# Designing a minibinder for a Fictibacillus SLAP domain-containing protein

Target sequence: MQRLMFEQKWDQTISEQDRALITNLFEQSKHEEGAPVKFTFVRSALNHKGDLLVMCLLHHFGGETLTFSEQELTYYEKGSAVAQSVFTITHTALPPHTSMPWTFIFPKQTVMKQPTLAHGELRL

Starting binder: SEEREEAIEELFRKLKEAIERDDLDEARDALRSFLEEYPDVDKDFLYQILFNFEFKNEDKKELIEKVLEVLQ

Every structure and binding effect described here is computed, not measured.

## Helix 3 and the target's W10 region

Problem: The first step makes F53Y and K56F in binder helix 3 and E69K in helix 4. F53 grazes target T13, K56 meets target Q12, I14 and S15, and E69 rests on target H48. Is binding predicted to strengthen?

Solution: No, predicted binding gets much weaker. No reliable pose emerges, so contacts cannot explain the loss.

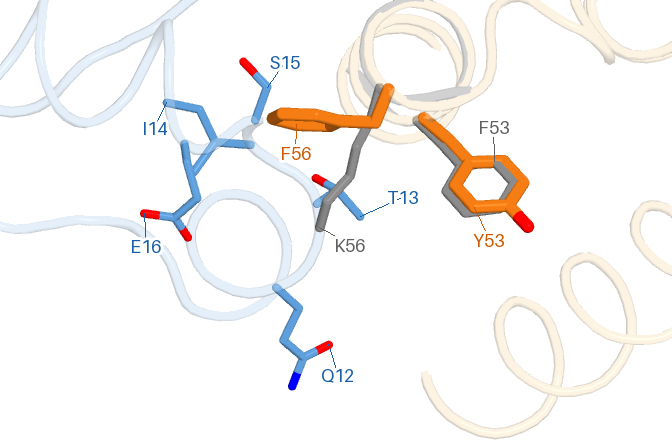
K56F and F53Y overlaid on the parent's pose near target Q12, T13 and S15, with old side chains gray, new ones orange and target residues blue. Here and below, any dashes link polar atoms that lie close in one sampled model; the text counts only contacts that most of the models share.

Problem: Q48I replaces a helix 3 glutamine that hydrogen-bonds to target W10 and the T103 backbone. E65N changes a helix 4 partner of target H48. What verdict do you expect?

Solution: Unfavourable; predicted binding goes down. I48 loses both hydrogen bonds and its contact with target W102, while N65 only brushes H48. Branched isoleucine may fit this site poorly.

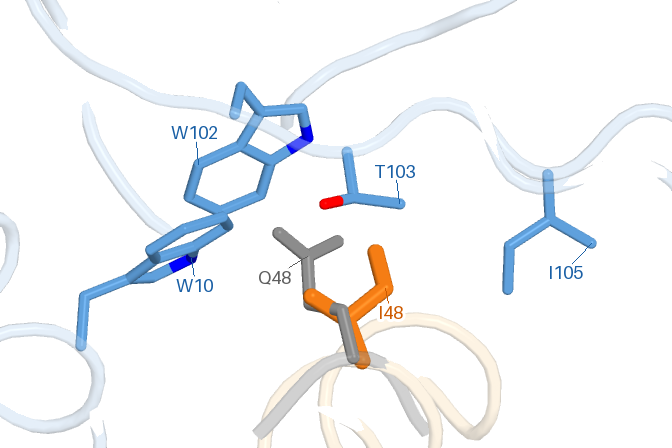
Q48I beside target W10, W102, T103 and I105.

Problem: Q48M comes with I49L and F51W, all in helix 3. I49 lies against target K9, W10 and T13, and F51 against target A45 and L53. How should this variant compare with the parent, the best design so far?

Solution: Ahead in the prediction, so it becomes the parent. M48 packs against target W10, W102 and T103 without hydrogen bonds, L49 keeps the same partners, and W51 adds target R43 and T103. Broader nonpolar contact probably helps, though no replacement is isolated.

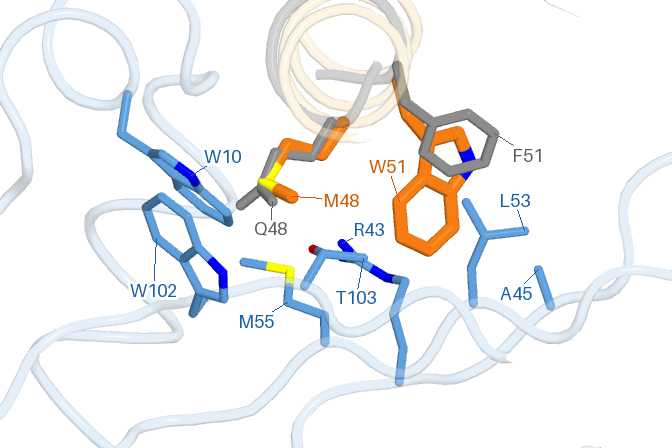
Q48M and F51W among target W10, R43, A45, L53, W102 and T103.

Problem: Y47M and L49D alter helix 3, where Y47 touches target N47, L53 and I105, and L49 covers target K9, W10 and T13. Does modelled binding improve?

Solution: No, it is predicted to weaken sharply. The binder docks differently, with M47 on target T13 and D49 bonded to target N47. Burying a charge against W10 is probably costly.

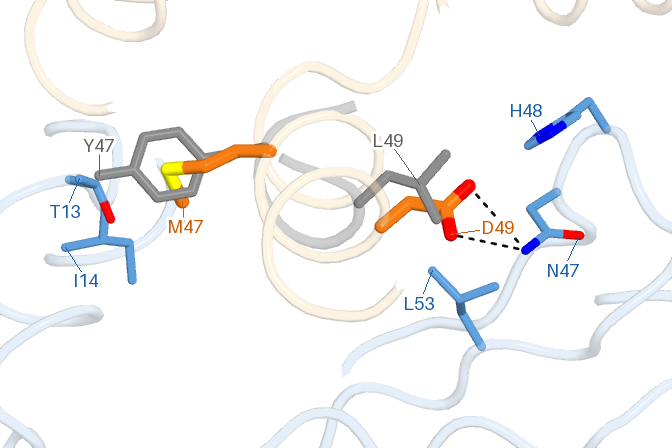
Y47M and L49D near target T13 and N47, with the parent overlaid on the new pose.

Problem: D44M removes the helix 3 aspartate beside target I105, and L49T shortens the leucine on target W10. What is your verdict?

Solution: Strongly unfavourable; predicted binding plummets, with no dependable pose. Threonine may be too small and polar here, but D44M could also be responsible.

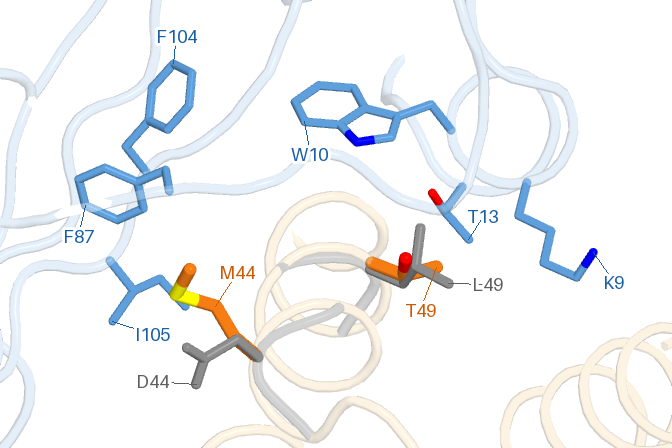
D44M and L49T overlaid on the parent's pose near target W10, T13 and I105.

## Around target E7 and K9

Problem: F45Y and F55L change helix 3 rings. F45 sits among target E7, K9, H91 and W102, and F55 leans on target R43. Where does the variant stand?

Solution: Ahead on predicted binding, and both replacements carry forward. Y45 keeps its packing and hydrogen-bonds to E7, L55 stays on R43, and binder W51 now reaches target M55. Any of these may contribute.

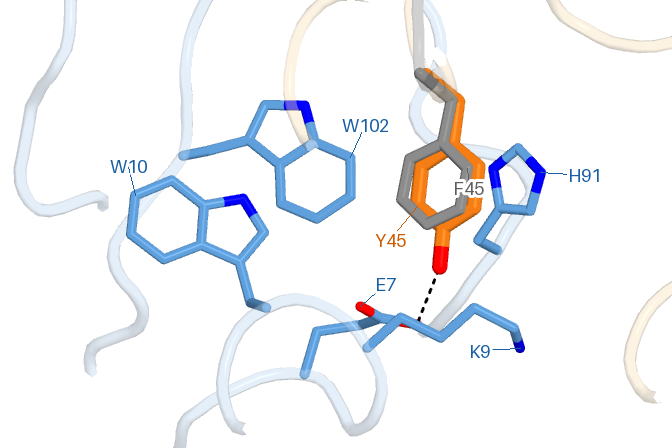
F45Y among target E7, K9, H91 and W102.

Problem: Y45I removes that ring and its bond to target E7, while E69D shortens a residue now just grazing target H48. Should binding strengthen?

Solution: No, predicted binding gets weaker. D69 bonds to H48, but I45 retains only a faint contact with target W102, suggesting that this site needs a ring's reach.

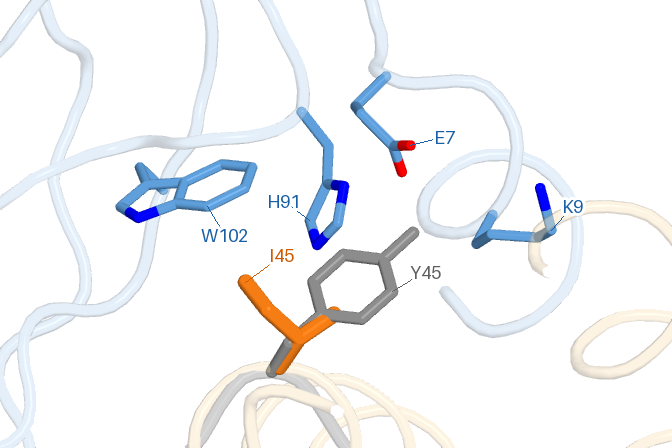
Y45I near target E7, K9, H91 and W102.

Problem: In helix 1, E9Y replaces a residue touching target Q8 and K9, and F12N one packed against target T13. How would you judge the pair?

Solution: Very unfavourable; computed binding drops steeply. With no trustworthy pose, the cause is uncertain, though losing an acid near K9 or destabilising the binder's fold could matter.

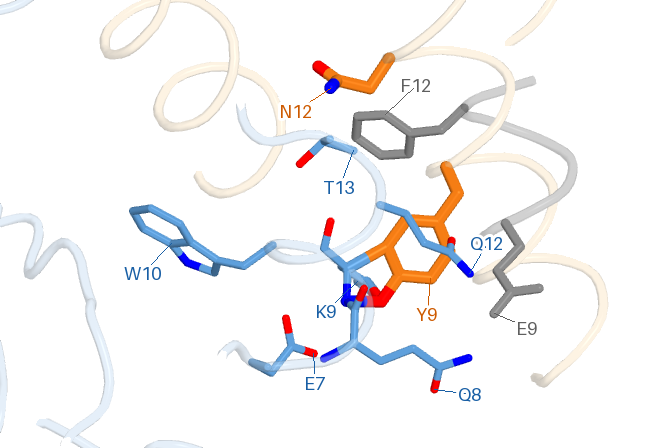
E9Y and F12N near target Q8, K9 and T13.

## The target's N47 to K49 edge

Problem: Y45F removes the hydroxyl bonded to target E7. Y47E replaces the ring on target N47, L53 and I105, and Q72D changes the binder's last residue, loosely near target K49 and D51. How does this stack up?

Solution: Roughly level in the prediction, so the parent stays. F45 keeps its packing. E47 bonds to N47 but leaves L53 and approaches the like-charged D51, while D72 bonds to target H48. Gains and losses may cancel.

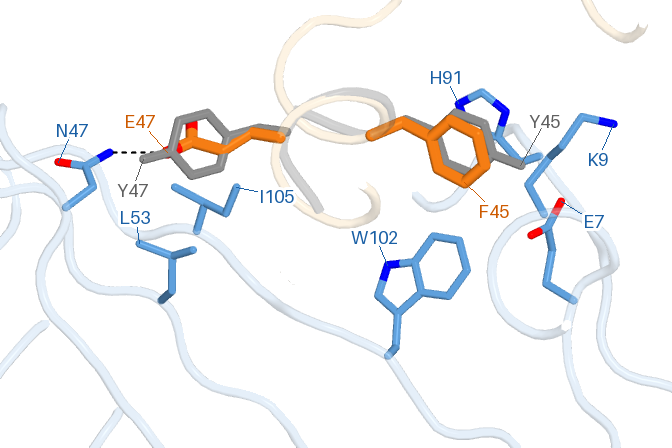
Y45F and Y47E with target E7, W102, N47, L53 and I105.

Problem: Y47T shrinks the same tyrosine, and K56Y replaces a lysine resting on target S15. Is stronger binding expected?

Solution: No, modelled binding weakens. Y56 still touches S15, but T47 keeps only target I105. Losing the hydrogen bond to target N47, which both tyrosine and glutamate make, may matter.

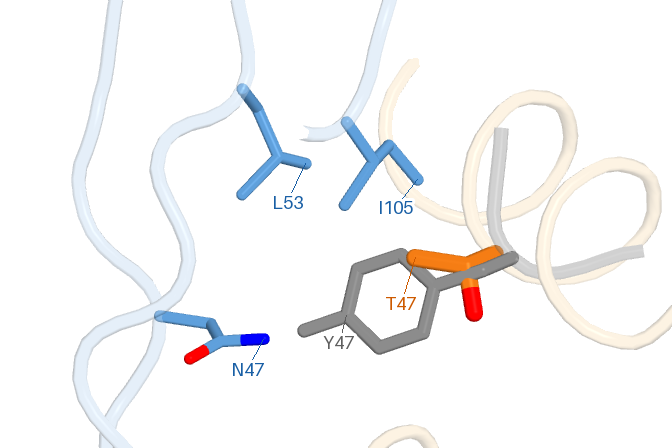
Y47T near target N47, L53 and I105.

Problem: Q72D returns with E9D and F53L. E9 touches target Q8 and K9, F53 skims target T13, and Q72 skims target K49 and D51. What verdict fits?

Solution: Favourable; predicted binding goes up, and all three join the parent. D9 forms a salt bridge with K9, and L53 packs against T13. D72 bonds to target H48 and pairs with K49. Matching acids to lysines plausibly helps, though credit cannot be divided.

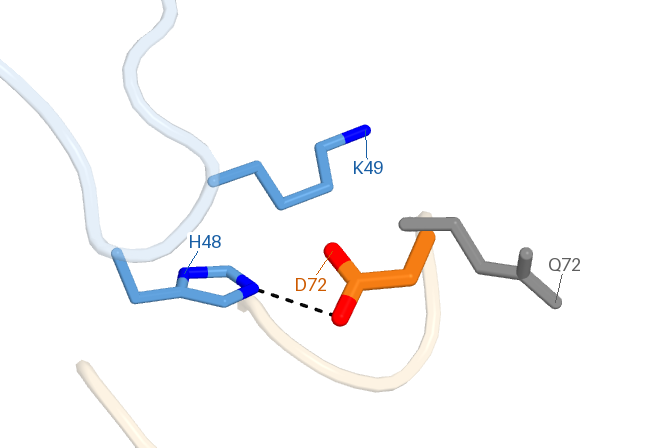
Q72D beside target H48 and K49.

## The target's strands and flanking loops

Problem: W51N replaces the tryptophan spanning target R43, A45, L53, M55 and T103, and E69L changes the glutamate on target H48. How does the variant compare?

Solution: Far behind on predicted binding. L69 keeps its contact, but N51 merely brushes target L53. Uncovering this largely nonpolar surface is the likely cost.

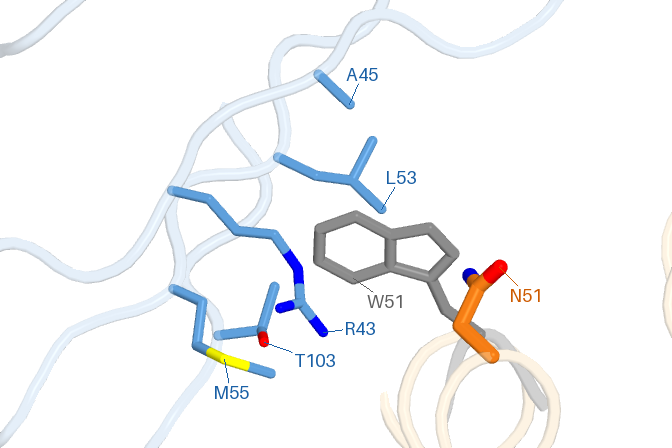
W51N facing target R43, A45, L53, M55 and T103.

Problem: E5S removes a helix 1 acid that pairs with target K9 and bonds to target H91. E69N again changes the neighbour of target H48. Does predicted binding rise?

Solution: No, it is computed to stay about the same, and the parent is kept. S5 hydrogen-bonds to K9 and N69 to H48, perhaps offsetting the lost salt bridge and H91 bond.

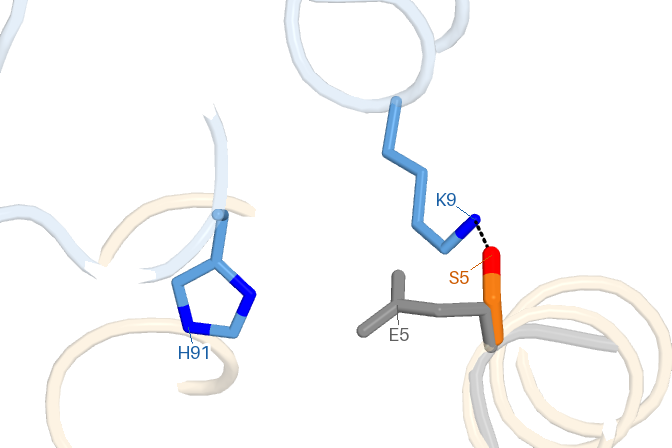
E5S near target K9 and H91.

Problem: Y45W enlarges the ring bonded to target E7, L55R puts a charge against target R43, and E69D shortens the acid on target H48. Your verdict?

Solution: Unfavourable; predicted binding falls. W45 packs similarly without the E7 bond, and D69 bonds to H48. R55 pairs with target D18 but sits near the positive R43, where repulsion may outweigh the gain.

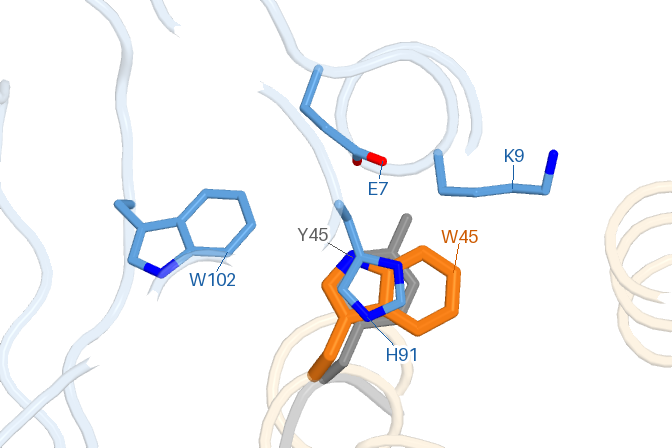
Y45W among target E7, K9, H91 and W102.

Problem: Y45L, L49W and K56Y change the residues on target E7 and W102, on W10 and T13, and on S15, respectively. Where does this variant land?

Solution: Far behind in the prediction. L45 loses target E7 and K9, and W49 turns toward them, abandoning W10 and T13. Y56 stays on S15. Tryptophan seems too bulky for the leucine's place.

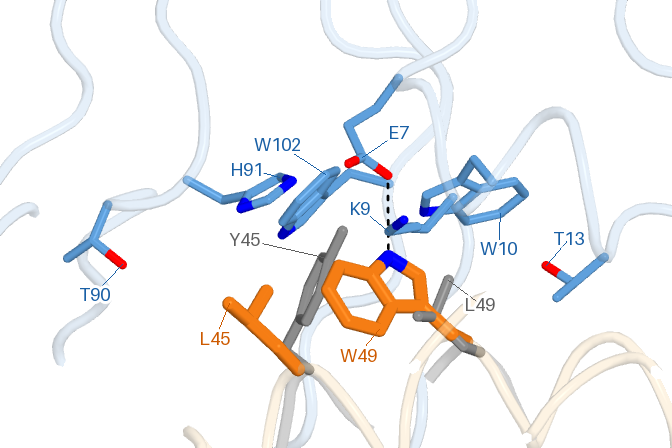
L49W and Y45L near target E7, K9, W10, T13 and W102.

Problem: K16L removes a helix 1 bond to the backbone of target Q12. M48D and K56E put acids in place of residues touching target W10, W102 and T103, and S15, respectively. Should binding improve?

Solution: No, predicted binding gets far weaker. L16 hardly reaches target T13, and D48 keeps only a bond to T103. E56 gains contacts, including bonds to W10 and S15, but nears the acidic target D18. Lost packing and repulsion probably dominate.

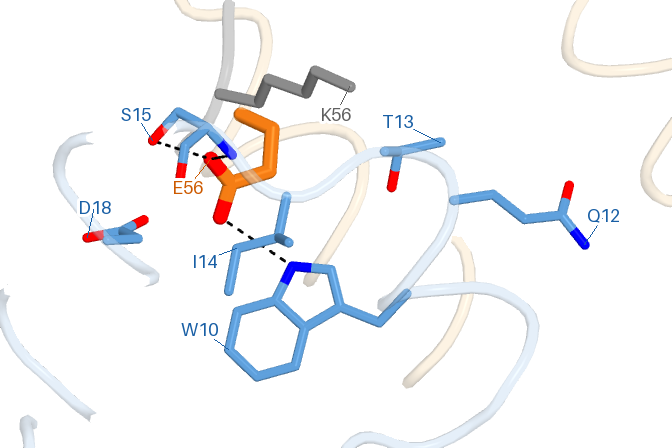
K56E near target W10, T13, S15 and D18.

Problem: Y45V and W51V shrink the rings on target W102 and on the A45 to M55 surface, while E69S shortens the residue on target H48. What is the verdict?

Solution: Strongly unfavourable; modelled binding drops and the pose shifts. V45 has no stable partner, V51 touches only target L53 and I105, and S69 grazes H48. Valine appears too small for either site.

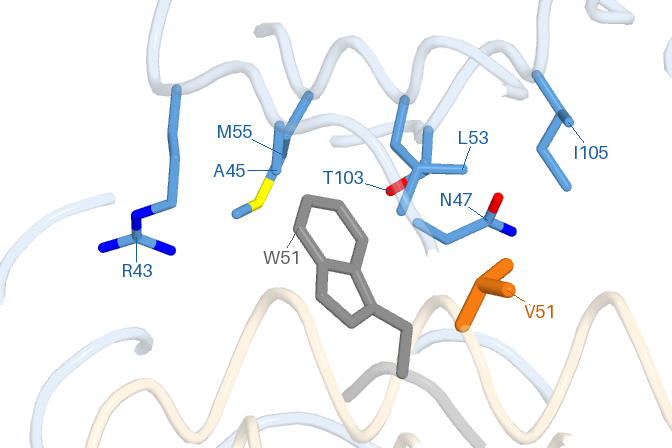
W51V near target R43, A45, L53, M55 and I105.

## What the target wants

The best design carries E9D, F45Y, Q48M, I49L, F51W, F53L, F55L and Q72D. It is predicted to bind far better than the start, with a confidently modelled interface.

Final binder: SEEREEAIDELFRKLKEAIERDDLDEARDALRSFLEEYPDVDKDYLYMLLWNLELKNEDKKELIEKVLEVLD

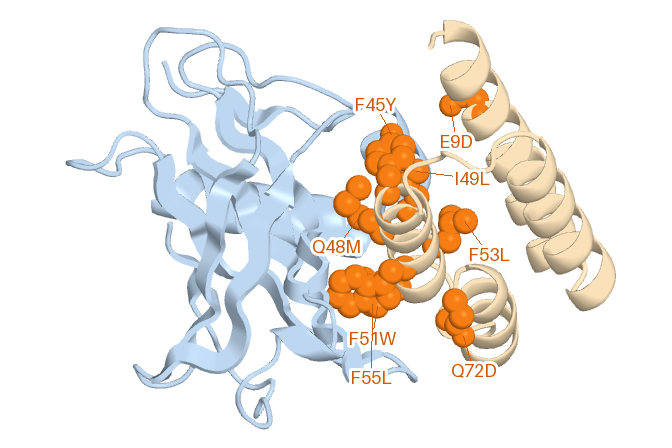
The final complex, with the target pale blue, the binder pale orange and changed side chains as orange spheres.

The predictions favor an interface carried by binder helix 3: tyrosine or phenylalanine at 45 between target E7 and W102, methionine at 48 and leucine at 49 against target W10, and tryptophan at 51 across the target's strands. Position 47 appears to need a side chain that bonds to target N47, and leucines suit 53 and 55. At the edges, aspartates at 9 and 72 meet target K9 and K49.

The predictions disfavor small residues at 45 and 51, acids at 48 and 49, and extra bulk at 49, and they hint against like charges near target R43 or D18. Because replacements always came in groups, each preference remains an inference.